Side-chain edits in a minibinder against diheme cytochrome c

The target is diheme cytochrome c, modelled with this sequence: MKIKVLKEFYDKKEGVMRYVGDTFIVNQERYREIYENLKAYCSQCHWIEEVKEVKEDGHSTKTSKNSVRDKHTNKR

The starting binder, 81 residues long, is: GIRFTLDGRDYEAGNGPFLLPYEGRPYYAEKMKERAYRDKNGRRRTELSLRVDFADPSLTPDDVAFKLSLIFDENGRIIEQ

Predicted starting complex, target first:
């Protein structure tokens, strides 16, 4: 399952920071582990949410690359 | 390291982990990043980003840690987190 980061935290298992807006794939067991363990630091905080598979991957979050017109769109 | 005062006690970040009481709980804290910037009104600020774990190892998750950011004004006083 894919999750989205809503509040920054450090991922000790992967050795990386997870920043707001980051997404990464986990299984359900890992999702529950992260969800429950982050509550220990702040139970009223919204740390992560599940991302439903919706087709938003290239239109809104990107690229700006810049997209088009610019011909080229930008180095692509 | 960067020195600061919180709740009447002095700390220095950047020389390895240190004990930080925060919001009623003891943490082990370690500096991750120190960044100087100007806010939207042009005033100088410093952001100190700390990785924090509960000081009690029986409470500390083995998989995640919290990031605590402290924002300092130009006089070195904490103004937000």

All structures and outcomes here are computed, so each verdict reflects a predicted interface and not a measured affinity.

The first round makes the binder edit Ala65Glu, and its predicted association with the target is disfavored relative to the starting design, our reference. Ala65 sits on a strand, hydrogen bonding backbone to backbone with target Tyr10 and packing against that residue. With glutamate, the binder has no reliable placement on the target. My inference is that a longer, charged side chain is hard to accommodate where the backbones meet.

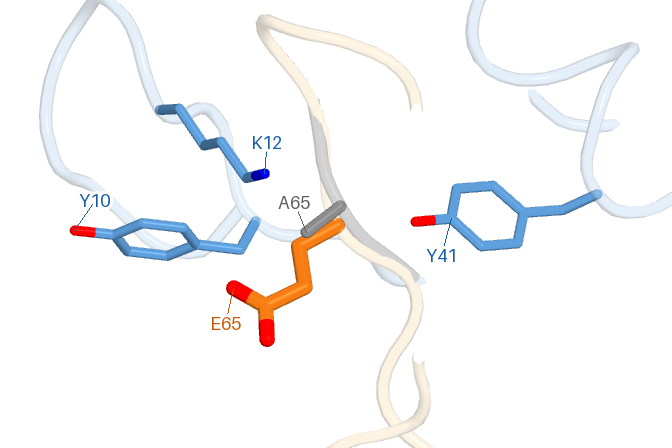
Ala65Glu is shown with the old side chain in gray, the new one in orange, and target Tyr10, Lys12 and Tyr41 in blue. Each close-up shows one of several predicted models, with close polar atoms joined by dashes; the description keeps to bonds found in a majority of the models.

Next is Asp53Phe, whose computed effect on binding is unfavorable. From its strand, binder Asp53 forms a salt bridge with target Lys12. Phenylalanine has no charge to offer the lysine, which may be why the variant finds no convincing pose.

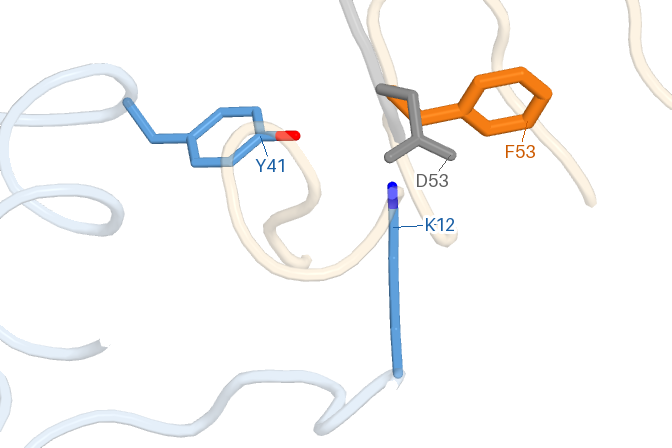
Asp53Phe is overlaid on the reference pose beside target Lys12 and Tyr41.

I'd call Asp63Thr a loser for predicted binding. Binder Asp63 is a busy loop residue: its backbone hydrogen bonds to target Lys12 and Arg30, it makes a salt bridge with Arg30 and a hydrogen bond to Asn37, and it lies against Lys13 and the like-charged Glu33. The threonine variant cannot be placed with confidence. Threonine can still hydrogen bond, so I suspect the missing charge matters.

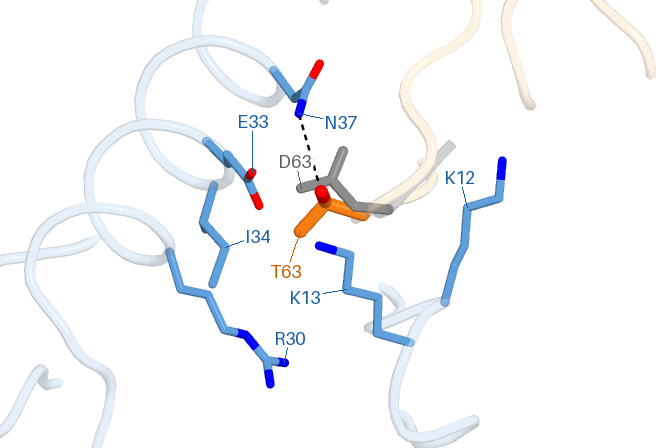
Asp63Thr is shown among target Lys12, Lys13, Arg30, Glu33 and Asn37.

For the binder carrying Asp53Val, the modelled association is strongly disfavored relative to the reference. Again the carboxylate that pairs with target Lys12 is gone, and no dependable complex emerges. Since a small hydrophobe and a large one both fall short, lost charge seems a likelier common cause than bulk.

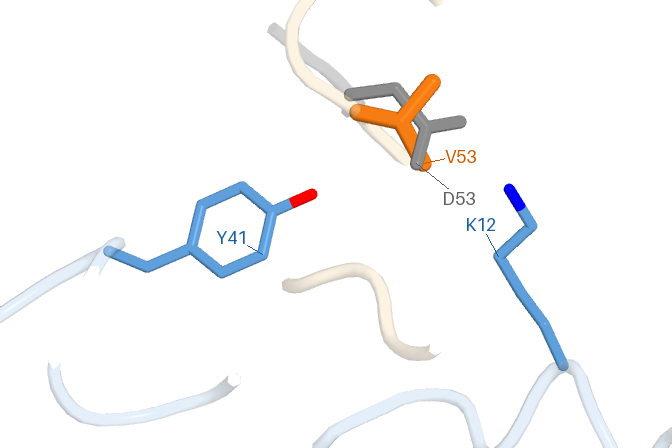
Asp53Val appears next to target Lys12 and Tyr41.

The predicted effect of Asp62Ala on binding is unfavorable. This binder loop aspartate lies near target Glu33, so removing its charge might have relieved a repulsion. Instead the pose becomes uncertain, and the contacts do not explain why.

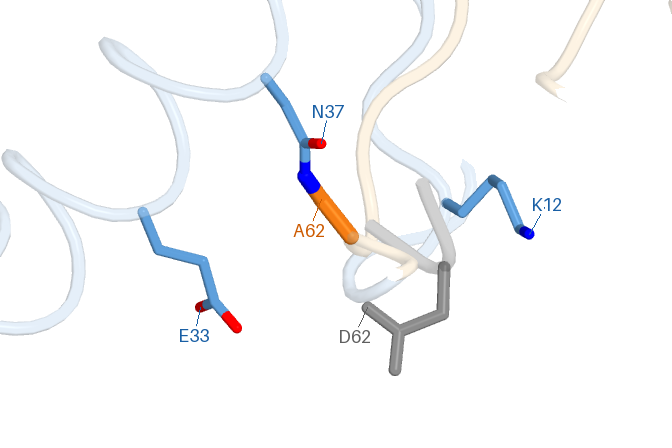
Asp62Ala is drawn with target Lys12, Glu33 and Asn37.

I'd call Asp63Pro a heavy loser for predicted binding. Proline gives up the salt bridge to target Arg30, as threonine did, but it also lacks a backbone NH and restricts the loop's shape. That could disturb the backbone hydrogen bond with target Lys12, though there is no trustworthy pose in which to check.

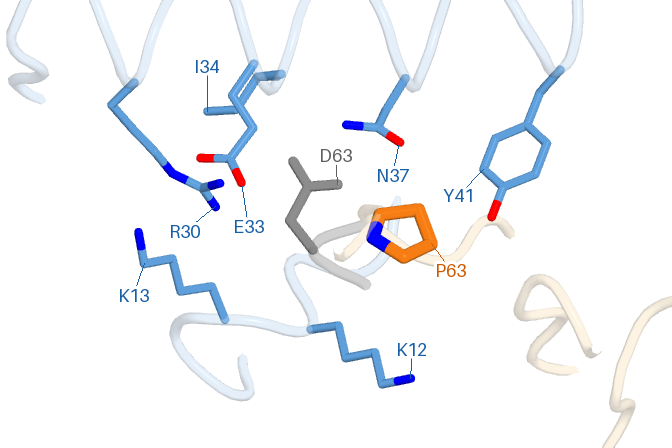
Asp63Pro is seen with target Lys12, Lys13, Arg30, Glu33 and Asn37.

With Asp62Leu, the computed association is disfavored relative to the reference, still the starting design. Like alanine, leucine removes the negative charge near target Glu33 and leaves the binder's placement unresolved. Perhaps aspartate helps shape the binder's own loop in a way that neither nonpolar residue can.

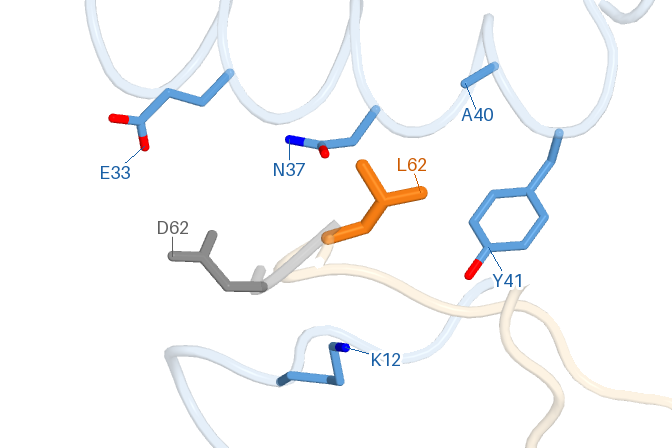
Asp62Leu is shown near target Lys12, Glu33 and Asn37.

The next round tests Lys67Val, and its predicted effect on binding is favorable. Binder Lys67 lies against target Glu8 and Met17, forming a salt bridge with the glutamate. Valine gives up that bridge, keeps the packing and adds target Phe9. Elsewhere, binder Ser69 gains a hydrogen bond to Glu8, while Asp63 loses its backbone hydrogen bond to target Arg30 and Ala65 its packing against target Tyr10. A beta-branched hydrophobe suits a strand, and its fit on this partly nonpolar surface plausibly outweighs the ion pair. This variant becomes the reference.

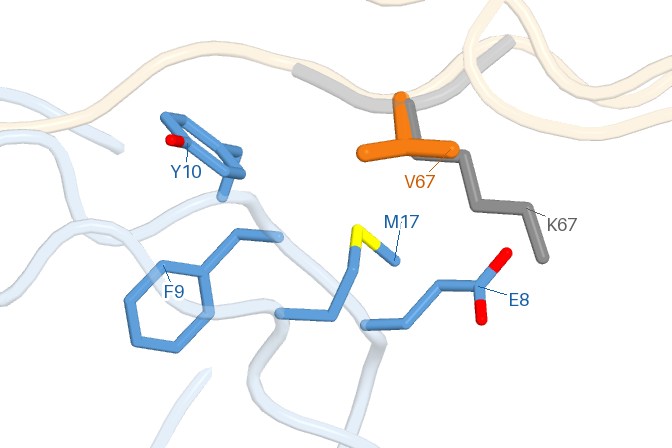
Lys67Val is shown with target Glu8, Phe9, Tyr10 and Met17.

I'd call Phe54Pro a loser for modelled binding, by a wide margin. Binder Phe54 rests against Ala40 and Tyr41 on a target helix. Proline removes the aromatic ring and is also a poor strand residue, and either could explain why no reliable pose remains.

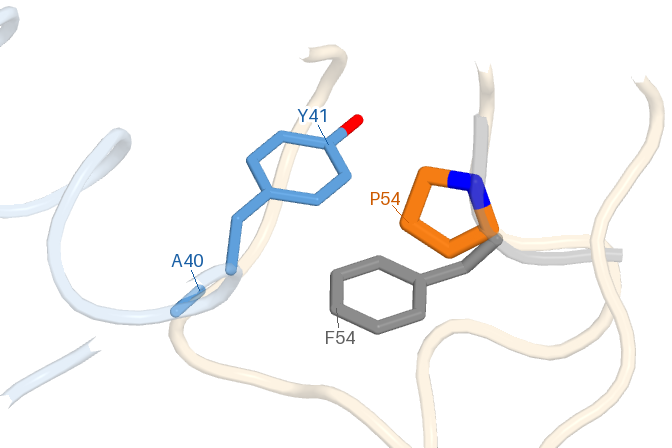
Phe54Pro is overlaid on the reference pose beside target Ala40 and Tyr41.

For the binder carrying Phe54Arg, the predicted association is strongly disfavored. Arginine fits a strand far more readily than proline, yet this complex is also ill defined. That points to the phenyl ring's packing against target Ala40 and Tyr41 as what both variants are missing.

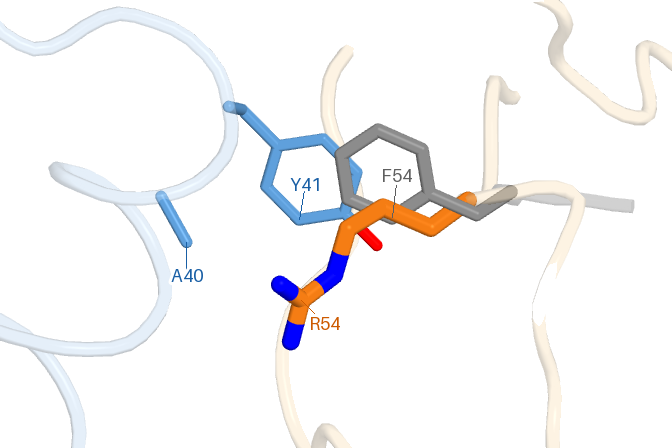
Phe54Arg appears alongside target Ala40 and Tyr41.

Lys33Gly/Phe54Gln has a strongly unfavorable computed effect on binding. In the reference, binder Lys33 only grazes target Tyr19, while Phe54 covers target Ala40 and Tyr41. The variant has no credible placement. Losing the ring fits the other results at position 54, but glycine could also loosen its own strand, and I cannot separate the two.

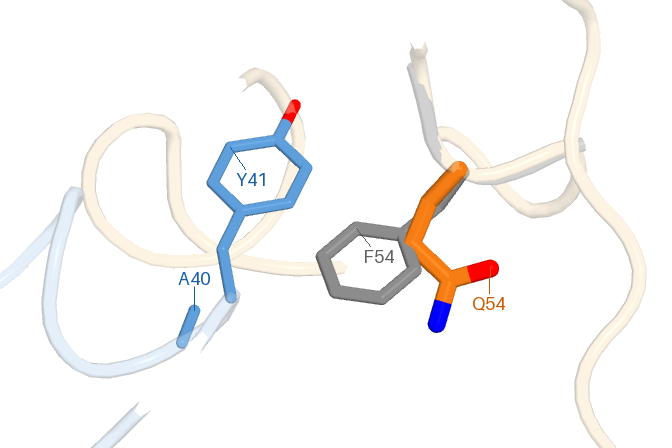
The Phe54Gln edit of this pair is overlaid on the reference pose with target Ala40 and Tyr41.

I'd call Val64Gly a heavy loser for predicted binding. Binder Val64 nestles between Phe9 on a target strand and Ile34, Asn37 and Leu38 on the helical side. Glycine has nothing to put into this largely hydrophobic site and makes the backbone more flexible. Both probably contribute to the lack of a well-defined pose.

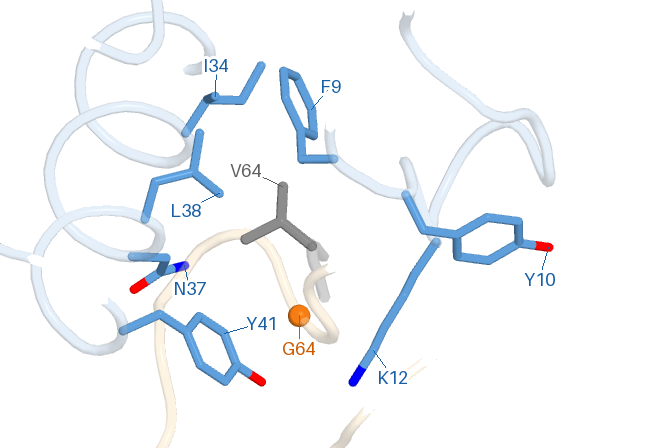
Val64Gly is overlaid on the reference pose among target Phe9, Ile34, Asn37 and Leu38.

With Phe66Met, the modelled association is strongly favored over the reference. From the same strand position, methionine packs against target Tyr41 and Trp47 just as phenylalanine did, and binder Arg51 gains packing against target Lys12. So modest a change in contacts hardly explains the size of the effect. My guess is that the flexible thioether fits against these aromatics better than a rigid ring. The reference now carries Phe66Met/Lys67Val.

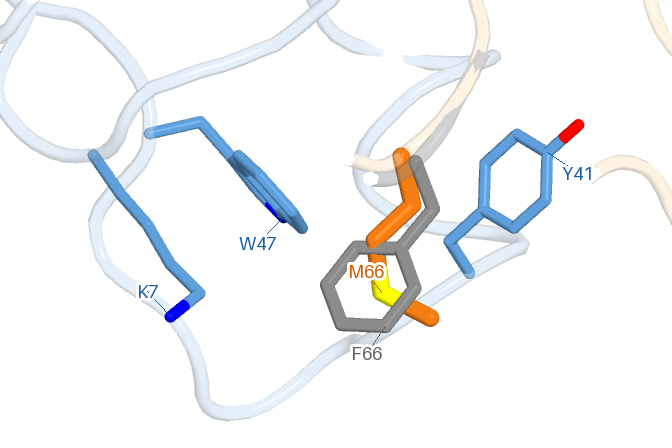
Phe66Met is drawn with target Lys7, Tyr41 and Trp47.

For Arg51Met/Asp63Ala, the predicted effect on binding is unfavorable. On its strand, binder Met51 keeps arginine's packing against target Tyr10 but loses both the contact and the charge repulsion with target Lys12. Ala63 retains the backbone hydrogen bond to Lys12, loses the salt bridge to target Arg30, and now hydrogen bonds to target Asn37 through its backbone. New contacts elsewhere, including a hydrogen bond from binder Asp53 to target Tyr41, do not compensate. The earlier rounds make me suspect Asp63Ala, but neither edit is tested alone.

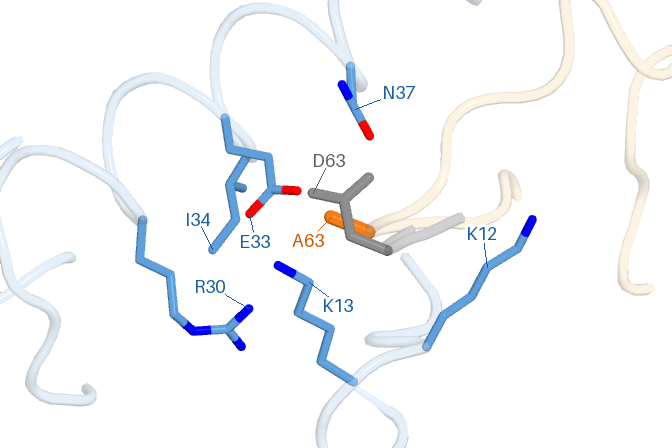
The Asp63Ala edit of this pair is shown with target Lys12, Lys13, Arg30, Glu33 and Asn37.

I'd call Asp53His a loser for predicted binding. Histidine merely brushes target Lys12 and Tyr41, and the salt bridge is gone. Binder Arg51 also loses touch with Lys12, while Val64 gains a backbone hydrogen bond to Tyr41. Histidine is polar but mostly neutral, so together with phenylalanine and valine it suggests that this position needs a negative charge.

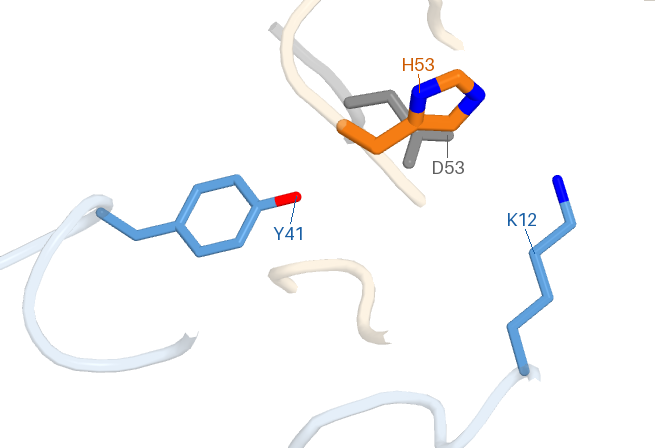
Asp53His is seen beside target Lys12 and Tyr41.

For the binder carrying Pro61Met, the computed association is disfavored relative to the reference. Methionine preserves this loop position's backbone hydrogen bond to target Lys12 and its packing against Asn37 and Tyr41. The changes lie elsewhere: binder Arg51 stops packing against target Lys12 and Asp63 against target Arg30, although Val64 gains a backbone hydrogen bond to Tyr41 and binder Glu47 no longer approaches the like-charged target Glu8. Proline's rigidity may help hold the neighboring residues in place.

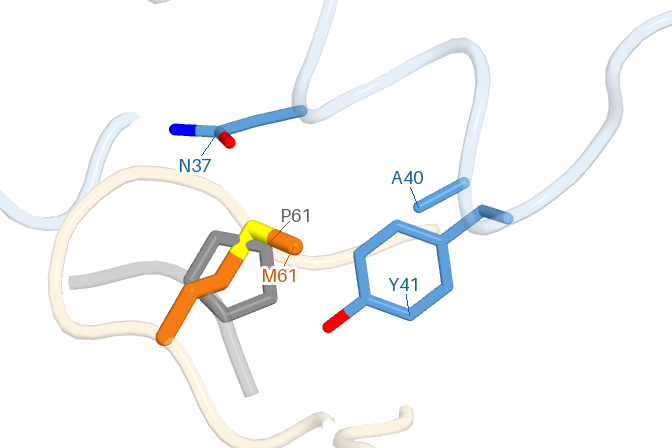
Pro61Met is shown near target Asn37, Ala40 and Tyr41, with the reference binder overlaid on the variant's pose.

Pro61Glu has an unfavorable predicted effect on binding. Glutamate loses the backbone hydrogen bond and the packing that proline made, and it brings a negative charge near target Glu33. Binder Asp62 picks up a salt bridge with target Lys12, but binder Met32 comes off target Tyr10. This again fits a loop that benefits from proline, with repulsion as a possible extra cost.

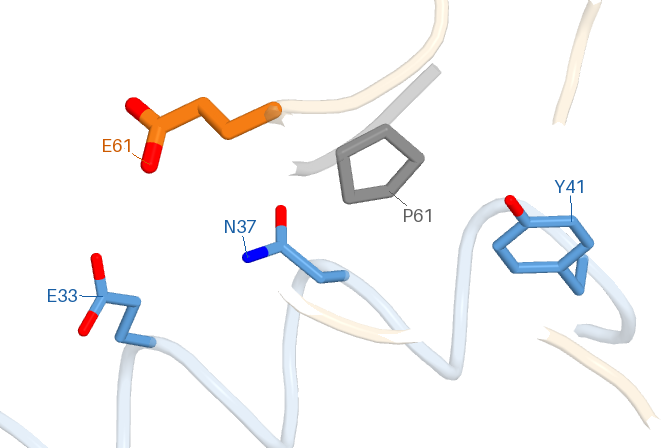
Pro61Glu appears with target Glu33, Asn37 and Tyr41.

I'd call Tyr27Ala/Ala65Leu a loser for modelled binding, and by a long way. Binder Tyr27 reaches from its strand to target Tyr41, whereas alanine makes no lasting contact. Leu65 keeps the backbone hydrogen bond with target Tyr10 and adds packing there. Binder Asp63 gains a backbone hydrogen bond with target Lys13, but Arg25 loses its hydrogen bond to the backbone of target Ala40, and Arg51 parts from target Lys12. The missing ring, crowding by leucine, or both could be responsible.

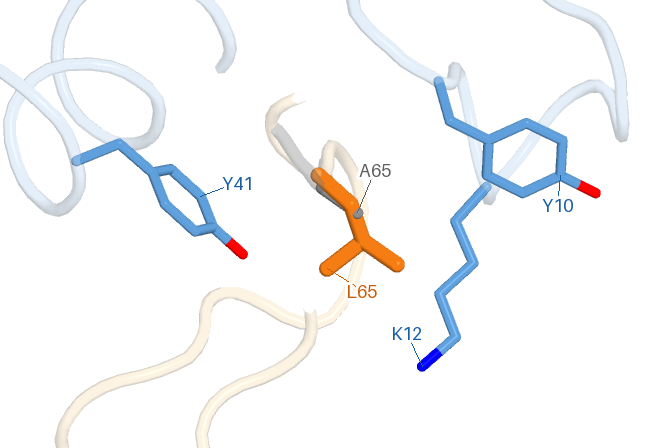
The Ala65Leu edit of this pair is shown with target Tyr10, Lys12 and Tyr41, with the reference binder overlaid on the variant's pose.

With Lys33Glu/Val52Leu, the predicted association is favored over the reference. Where lysine only skimmed target Tyr19, the binder's new Glu33 packs against this loop residue and hydrogen bonds to it, a carboxylate being a good acceptor for a tyrosine hydroxyl. Binder Leu52, like valine before it, makes only marginal contact with target Tyr41. The new hydrogen bond is the visible explanation, but leucine could be helping the binder's own packing, so the credit stays with the pair. Both edits are kept.

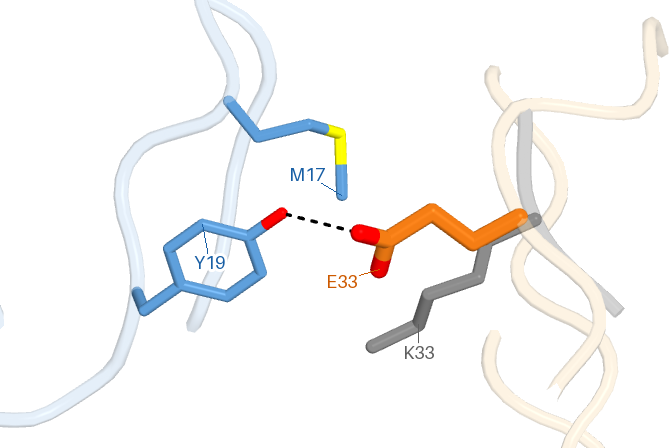
The Lys33Glu edit of this pair is drawn with target Met17 and Tyr19.

The best design overall carries Lys33Glu/Val52Leu/Phe66Met/Lys67Val, has a confidently modelled interface, and is predicted to bind far better than the start. Its sequence is: GIRFTLDGRDYEAGNGPFLLPYEGRPYYAEKMEERAYRDKNGRRRTELSLRLDFADPSLTPDDVAMVLSLIFDENGRIIEQ

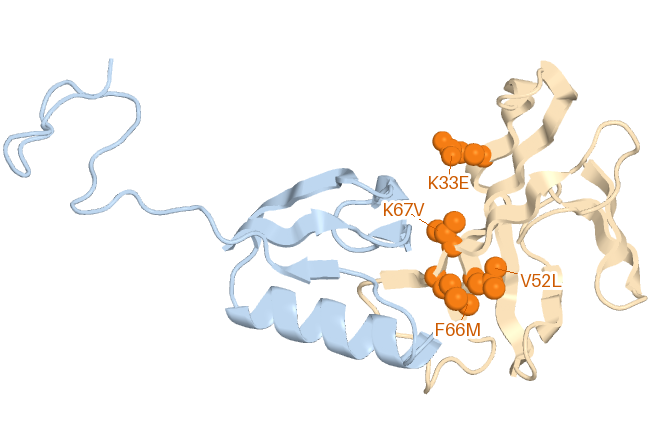
The whole final complex is shown with the target in pale blue, the binder in pale orange, and the side chains that differ from the start as orange spheres.

Against this target, the predictions favor a binder strand that hydrogen bonds to the backbone of target Tyr10 and presents nonpolar side chains of moderate size. Binder Val64 fills the site beside target Phe9, Ile34 and Leu38. Methionine is much preferred to phenylalanine at 66, against target Tyr41 and Trp47, and valine is preferred to lysine at 67, even at the cost of a salt bridge. Alanine is the best-supported choice at 65. The target helix around Ala40 and Tyr41 appears to want the aromatic cover of binder Phe54, and possibly of Tyr27, which is edited only as part of a pair.

Around that core, the predictions favor binder Asp53 facing target Lys12, Asp63 facing target Arg30 and Asn37, and a loop that keeps Pro61 and Asp62. Binder Glu33, reaching target Tyr19, is favored in combination with Leu52. The things to avoid are neutral replacements for those aspartates, even where a like charge sits nearby, along with glycine at 64, glutamate at 65, methionine or glutamate at 61, and loss of the ring at 54.